# Reading the interface of a minibinder for an LprI-like protein

The starting design is a 92-residue minibinder directed at a lysozyme inhibitor LprI-like N-terminal domain-containing protein from Sphingomonadales. All structures and binding changes described here come from a computational model and have not been measured.

Target sequence: MIFTLFLMAAEPQVDCSNAMTQTDMNICAYKDLQAADRSLNAAWKQAAAKARSEGAQQFARLLDAQRKWLAFRDAQCLAENGPREESGTIWPLVQNTCMQRLTEARTDQLREYVETEN

Starting design: GEPFIDPKEFMKAYLAGDEEKVKRLLARAIRVFAEDEHLPPETAKKITPEKVLKKLKEKGMGEYFKKIKDNPSWKMQVLAAIAKAMREIAKE

Co-folded model of the target and the binder:
């Protein structure tokens, strides 16, 4: 039997299915980005394992591509949305949504890499 | 603060061509946007429901929705597109 800690305080839940305040939208966009990041990390784990099985040089090339992709994601979303200090409270919504879209696209590319026979 | 816009209600009205309802939904969202972005009154008055709707049509919001409707995050993507349209009009 696992004992539950007495510190189980209920946090307010944001309903991302309905009309939302700006604060709620920012929380929901961040949750969507977190989900996209988890999918990316899972796809990366598989792609890295395949690249390692093909040799150290293949892994190094894929790792370099992944690092350049991460830099691209940050730069692209900065170009689309500007820096945070030039925006109001809308910035986390538009920035996280931009990053989430690019992260999902990269996840698809990594899955395709895993599925491709050499 | 006040809710911005219900993305389900917005897309239903938009796809049905119910421009009066779309404009009513946008009018409320514009007030929330202007308040949350701390827009000067001169800037805020540039953003009208008619201009926002026109810009969303120019961006092909219907075609965009077809591409994203099966993505679990489509609601945030719709809201971000509406907010970006308002931000663009504010900068004109």
């Amino acid at each position: 039997m696992i004992f539950t800690l007495f510190l189980m305080a209920a946090e307010p839940q944001v309903d991302c299915s309905n009309a939302m305040t700006q604060t709620d939208m920012n929380i929901c966009a961040y949750k969507d980005l977190q989900a996209a990041d988890r999918s990316l990390n899972a796809a990366w784990k598989q792609a890295a394992a395949k690249a390692r099985s093909e040799g150290a040089q293949q892994f190094a090339r894929l790792l370099d591509a992944q690092r350049k992709w991460l830099a691209f994601r940050d730069a692209q979303c900065l170009a689309e949305n500007g820096p945070r200090e030039e925006s109001g409270t809308i910035w986390p919504l538009v920035q996280n949504t931009c990053m989430q879209r690019l992260t999902e696209a990269r996840t698809d590319q990594l899955r395709e890499y895993v599925e491709t026979e050499n | 603060g006040e809710p911005f816009i219900d993305p389900k209600e917005f897309m239903k009205a938009y796809l049905a061509g119910d421009e009066e309802k779309v404009k009513r939904l946008l009018a409320r969202a514009i007030r929330v946007f202007a308040e949350d972005e701390h827009l000067p009154p001169e800037t805020a008055k540039k953003i009208t429901p008619e201009k926002v709707l026109k810009k969303l049509k120019e961006k092909g919001m219907g075609e965009y929705f077809k591409k994203i409707k099966d993505n679990p995050s489509w609601k945030m993507q719709v809201l971000a597109a509406i907010a970006k349209a308002m931000r663009e009009i504010a900068k004109e």

The binder lays helix 6 across the target's helices, with Met76, Leu79, Ala80 and Ala83 facing a largely nonpolar surface that includes target Met25, Cys28, Ile90 and Leu93. The binder's N-terminal loop and helix 1 meet the target loop from Ser17 to Met20, while helix 2 reaches target Gly88 to Ile90. Each trial edits the working design, meaning the best one so far.

## Trial 1

Q: How does predicted affinity change when Met76 to Gln is made in helix 6?

A: It falls sharply. Met76 lies against target Met20, Cys28 and Ala29, whereas Gln meets Met25, Cys28 and Leu93. Binder Phe4 also loses its backbone hydrogen bond with target Met20. A polar amide probably suits these greasy surroundings poorly, and Met76 stays.

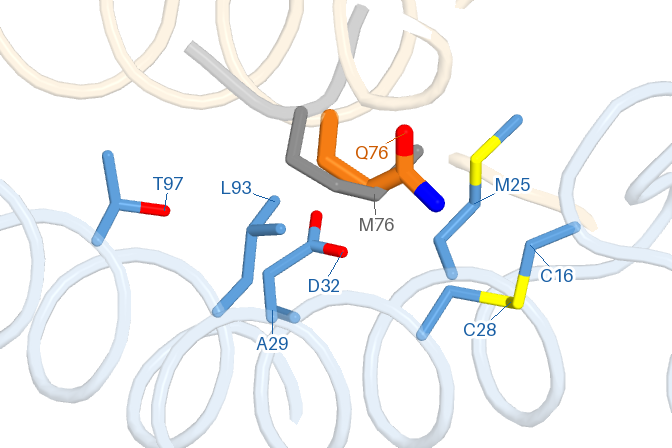
Binder Met76 to Gln near target Met25, Cys28 and Leu93, with the old side chain gray, the new one orange and target residues blue. Only one of the repeated predictions is pictured each time, with dashes for its possible hydrogen bonds; the text goes by what most predictions agree on, which may be fewer bonds.

## Trial 2

Q: Is Pro3 to Lys, in the N-terminal loop, predicted to strengthen or weaken the complex?

A: The model says it strengthens it. Pro touches target Ala19, and Lys reaches Met20 as well. No salt bridge appears, so the benefit may come from the longer chain or a freer backbone. Lys3 joins the working design.

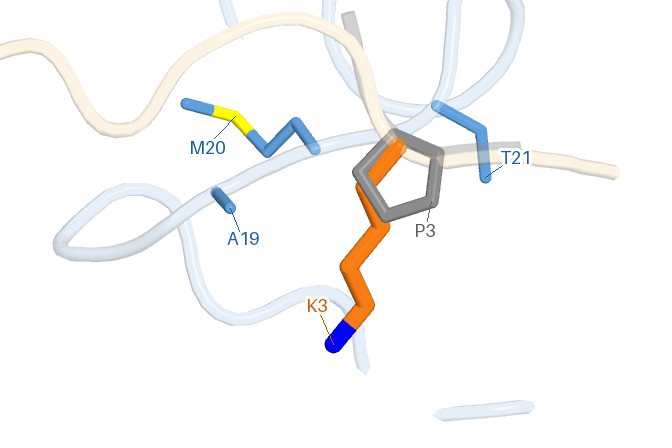
Binder Pro3 to Lys beside target Ala19, Met20 and Thr21.

## Trial 3

Q: With Lys8 to Thr, Glu37 to Tyr and Ala80 to Lys, is the variant a poorer predicted binder than the working design?

A: Yes, far poorer, and the model cannot place it reliably. Originally, Lys8 hydrogen-bonds to target Ser17 and Asn18, Glu37 bonds to the backbone from Gly88 to Ile90, and Ala80 nestles against Leu93 and Thr97. With all three changed, no single edit can be blamed. None is kept.

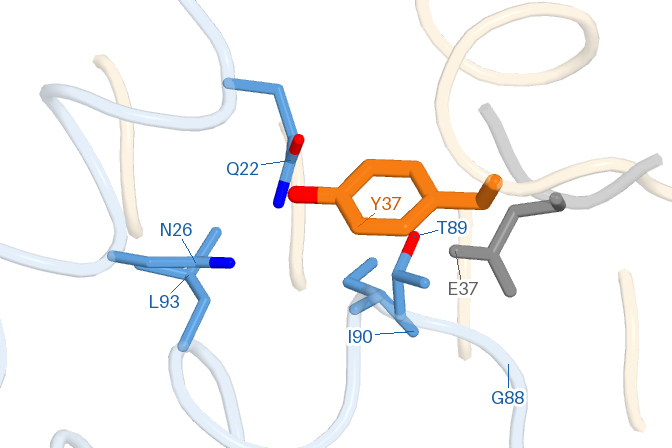
Binder Glu37 to Tyr near target Gly88, Thr89 and Ile90.

## Trial 4

Q: Describe the change in predicted affinity from Leu79 to Lys in helix 6.

A: It drops steeply, and no dependable binding arrangement emerges. Leu79 rests on target Met25, so a likely explanation is the cost of burying a charge in a nonpolar contact. Leu79 remains.

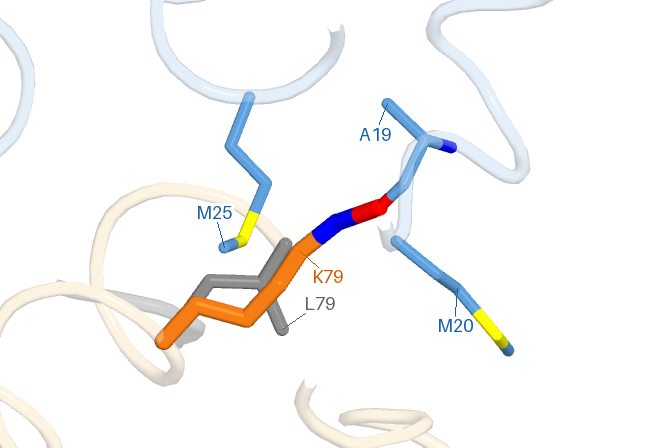
Binder Leu79 to Lys near target Ala19, Met20 and Met25.

## Trial 5

Q: Does Glu37 to Asp, in helix 2, strengthen or weaken the modelled complex?

A: It does neither to any clear degree. The shorter acid gives up backbone hydrogen bonds to target Gly88 and Ile90, but holds the Thr89 backbone and adds a bond to its side chain. Either carboxylate seems able to grip this loop. The working design keeps Glu37.

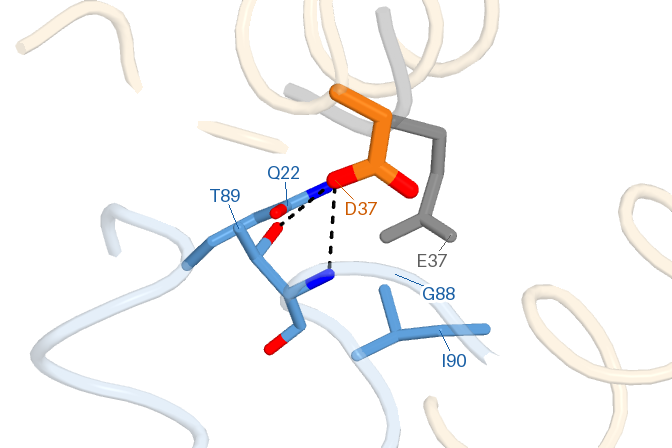
Binder Glu37 to Asp beside target Gly88, Thr89 and Ile90.

## Trial 6

Q: Is the Phe4 to Ile variant expected to bind more poorly than the working design?

A: Yes, it is a poorer predicted binder. Both loop residues share a backbone hydrogen bond with target Met20 and touch Met25, so their contacts do not explain the difference. Nearby, binder Lys8 loses its bond to target Asn18, which may contribute. Phe4 stays.

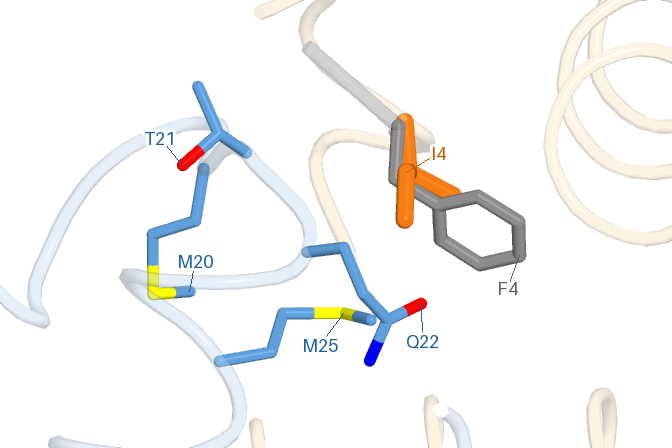
Binder Phe4 to Ile beside target Met20 and Met25.

## Trial 7

Q: What happens to predicted affinity with Glu37 to Tyr alone?

A: It falls. The ring leans on target Ser87, Gly88 and Ile90 but makes none of Glu's backbone hydrogen bonds. Binder Asp36 picks up bonds to target Thr89, apparently without making up the loss. Since Asp is tolerated at 37, a hydrogen-bonding acid seems more useful here than bulk. Tyr37 is dropped.

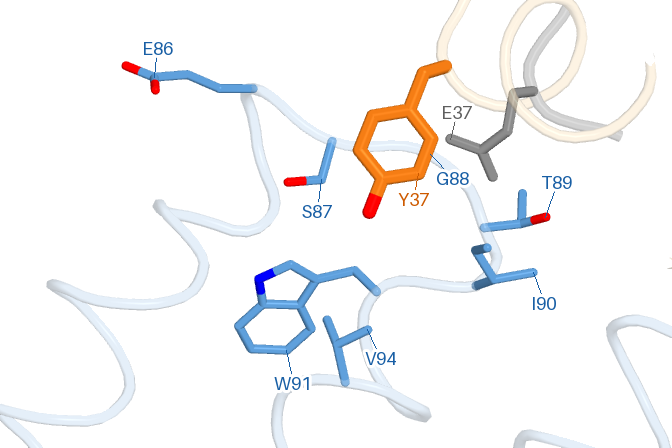
Binder Glu37 to Tyr beside target Ser87, Gly88 and Ile90.

## Trial 8

Q: Should Lys3 to Arg strengthen or weaken the complex, according to the model?

A: Neither, as the prediction is about the same. Arg lies along target Ala19 and Met20 just as Lys does, suggesting that either long, basic side chain serves. Lys3 remains.

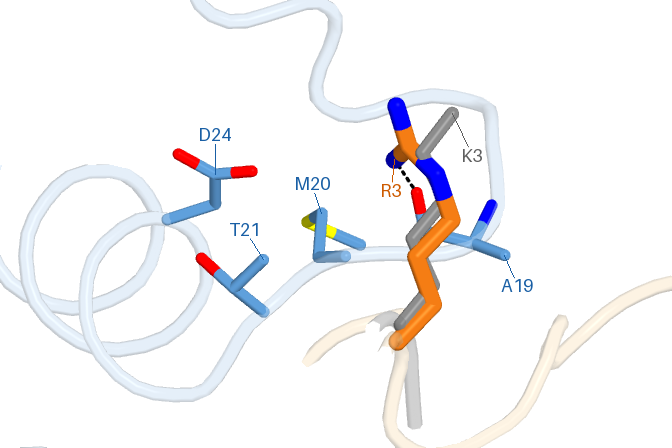
Binder Lys3 to Arg near target Ala19, Met20 and Asp24.

## Trial 9

Q: Do Asn71 to Lys, Lys75 to Pro and Met76 to Gln together make a poorer predicted binder?

A: Yes, a much poorer one. Lys71 turns a hydrogen bond with target Glu104 into a salt bridge, and Pro75 still touches Ser17. Gln76 bonds to the target's Cys16 backbone and keeps Cys28, but leaves Met20 and Ala29. Gln76 was already costly alone, and proline can strain a helix, though their shares cannot be separated here. All three are discarded.

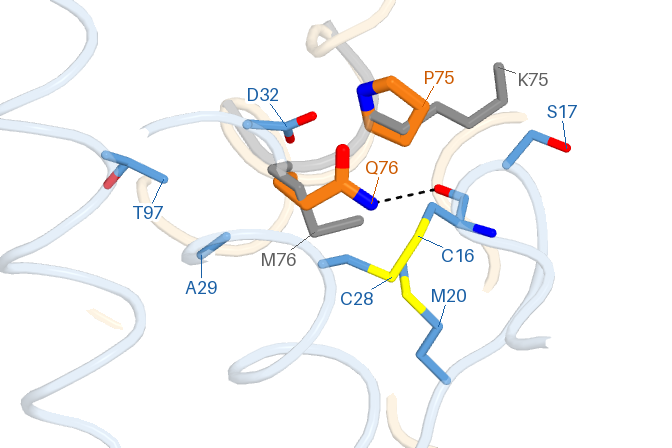
Binder Met76 to Gln and Lys75 to Pro near target Cys16, Ser17, Met20 and Cys28.

## Trial 10

Q: Describe the predicted effect on affinity of Asp36 to Asn, Asn71 to Lys and Arg87 to Lys.

A: Predicted affinity holds roughly steady. Asn36 only grazes target Gln22 and Thr89, where Asp made firmer contact. Lys71 again pairs with target Glu104, and Lys87 trades Arg's bond to the target Asn81 side chain for bonds to its backbone and to Ser87. Gains and losses may cancel, or all may be small. The working design is unchanged.

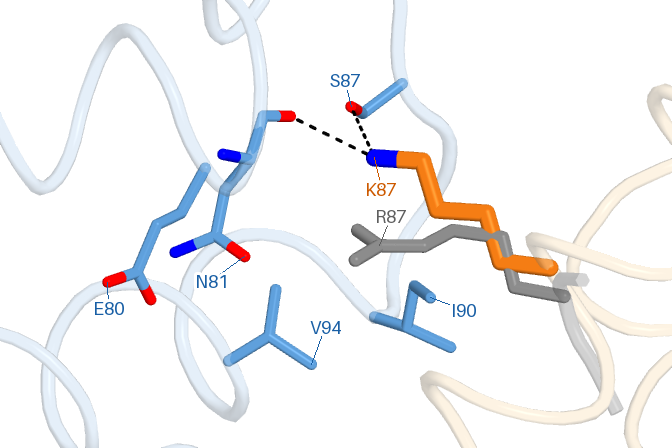
Binder Arg87 to Lys near target Glu80, Asn81 and Ser87.

## Trial 11

Q: Does Phe33 to Tyr, in helix 2, strengthen or weaken the predicted complex?

A: It strengthens it in the model. Both rings sit against target Ile90, and the added hydroxyl shows no bond to the target. Elsewhere, binder Gln77 gains hydrogen bonds to the target's Thr97 backbone and Arg101, while binder Glu37 loses some contact. The benefit may therefore be indirect, through a shift in seating. Tyr33 is carried forward.

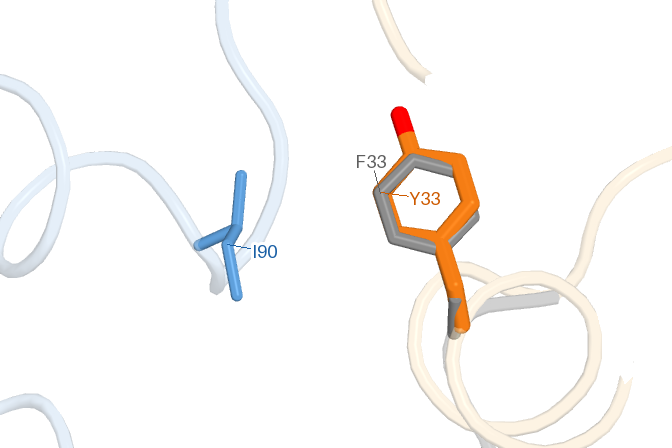
Binder Phe33 to Tyr beside target Ile90.

## Trial 12

Q: Is the Gly1 to Tyr variant a poorer predicted binder than the working design?

A: Yes, it is poorer. Tyr settles against target Thr21, which the terminal Gly hardly reaches. However, binder Gln77 loses its bond to target Arg101 and its close fit with Thr97, perhaps outweighing the new contact. Gly1 stays.

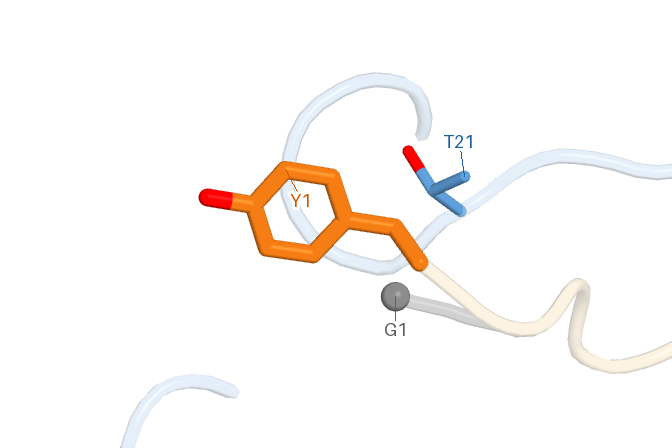
Binder Gly1 to Tyr beside target Thr21.

## Trial 13

Q: How does predicted affinity respond to Arg87 to Lys alone?

A: It stays about level. Arg, on helix 6, touches and hydrogen-bonds to target Asn81, while Lys bonds to that residue's backbone and to target Ser87. One set of polar contacts appears to substitute for the other. The edit is not adopted in this trial.

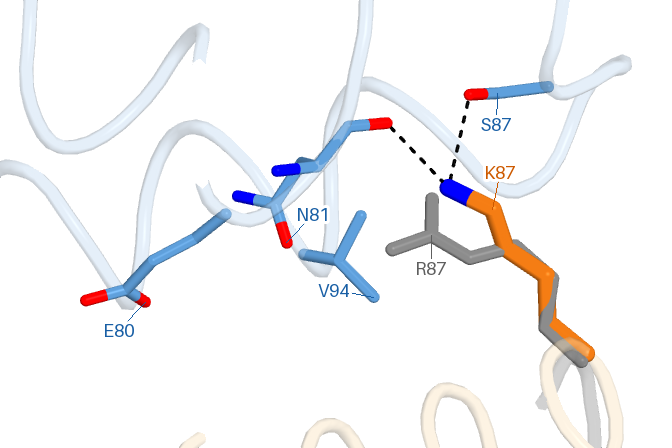
Binder Arg87 to Lys near target Asn81, Ser87 and Val94.

## Trial 14

Q: Is Ala80 to Gln, in helix 6, expected to strengthen or weaken the complex?

A: It weakens the predicted complex greatly. Gln adds target Val94 to Ala's contacts with Leu93 and Thr97, but binder Lys8 and Asn71 lose their hydrogen bonds to the target. A larger, polar residue probably wedges the surfaces out of position, which would also fit the result for the Lys80 variant in trial 3. Ala80 remains.

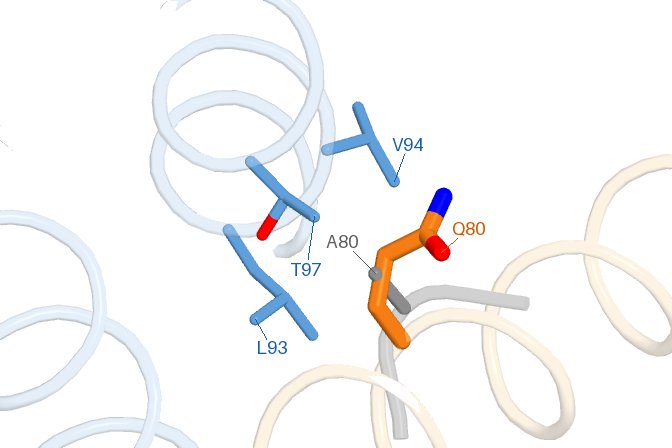
Binder Ala80 to Gln against target Leu93, Val94 and Thr97.

## Trial 15

Q: Does Leu79 to Val give a poorer predicted binder?

A: Yes, a poorer one. Val keeps target Met25 and also touches Leu93, but binder Met76 loses target Met20 and binder Gln77 loses its bond to the Thr97 backbone. Val is shorter and less suited to helices, so this position may need Leu's shape as well as its nonpolar character. Leu79 stays.

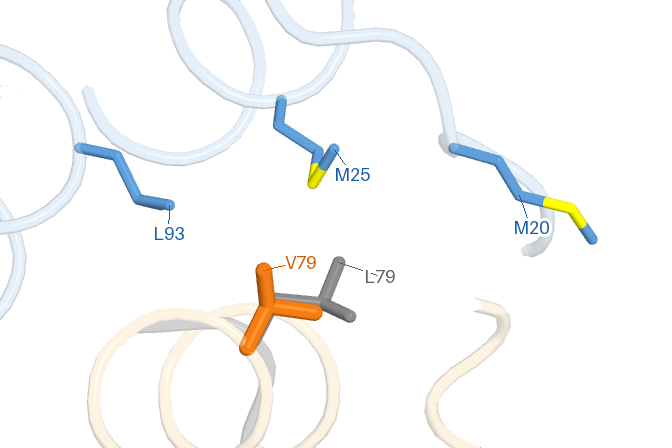
Binder Leu79 to Val near target Met20, Met25 and Leu93.

## Trial 16

Q: Describe the change in predicted affinity from Tyr14 to Phe, Ala83 to Leu and Arg87 to Lys.

A: It rises. Position 14, in helix 1, has no lasting target contact in either form. Leu83 spans target Met25 and Ile90, where Ala reached only Ile90. Lys87 leaves target Asn81 to bond with Ser87 and touch Ile90, while binder Lys84 takes up Asn81. Lys87 alone made little difference, so fuller nonpolar packing by Leu83 is a plausible explanation, but no variant isolates it. All three edits are kept.

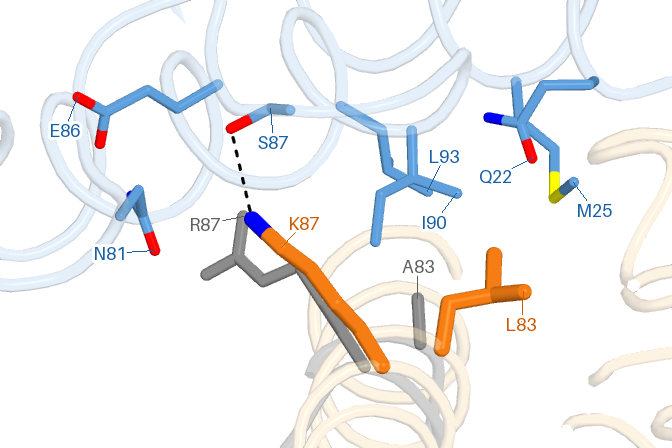
Binder Arg87 to Lys and Ala83 to Leu near target Met25, Asn81, Ser87 and Ile90.

## The final design

The best design carries Pro3 to Lys, Tyr14 to Phe, Phe33 to Tyr, Ala83 to Leu and Arg87 to Lys. It is predicted to bind far better than the starting design, with a confidently modelled interface.

Final sequence: GEKFIDPKEFMKAFLAGDEEKVKRLLARAIRVYAEDEHLPPETAKKITPEKVLKKLKEKGMGEYFKKIKDNPSWKMQVLAAILKAMKEIAKE

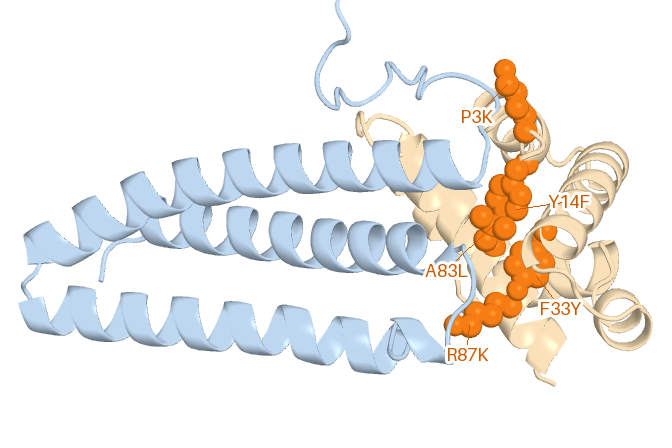
The whole final complex, with the target pale blue, the binder pale orange and side chains that differ from the start as orange spheres.

## What this target wants from a binder

The predictions favor a closely fitted nonpolar face on helix 6, covering target Met20, Met25, Ile90 and Leu93. That means Met at binder position 76, Leu at 79 and a small Ala at 80. Leu at 83 belongs to the best design, although it was tested only alongside other edits.

Around this core, they favor Lys or Arg at binder position 3, Phe at 4, Tyr at 33, and Glu or Asp at 37 to hydrogen-bond with the target's Thr89 loop. Lys and Arg both serve at 87. The final model also has polar links from binder Lys8 to target Ser17 and Asn18, from Gln77 to target Thr97, Gln100 and Arg101, and from Lys84 to target Glu80 and Asn81.

The predictions discourage polar or charged replacements at binder positions 76, 79 and 80, the branched substitutes Ile4 and Val79, and Tyr at 1 or 37. An added local contact is worth judging against the whole interface, because it can come with lost hydrogen bonds elsewhere.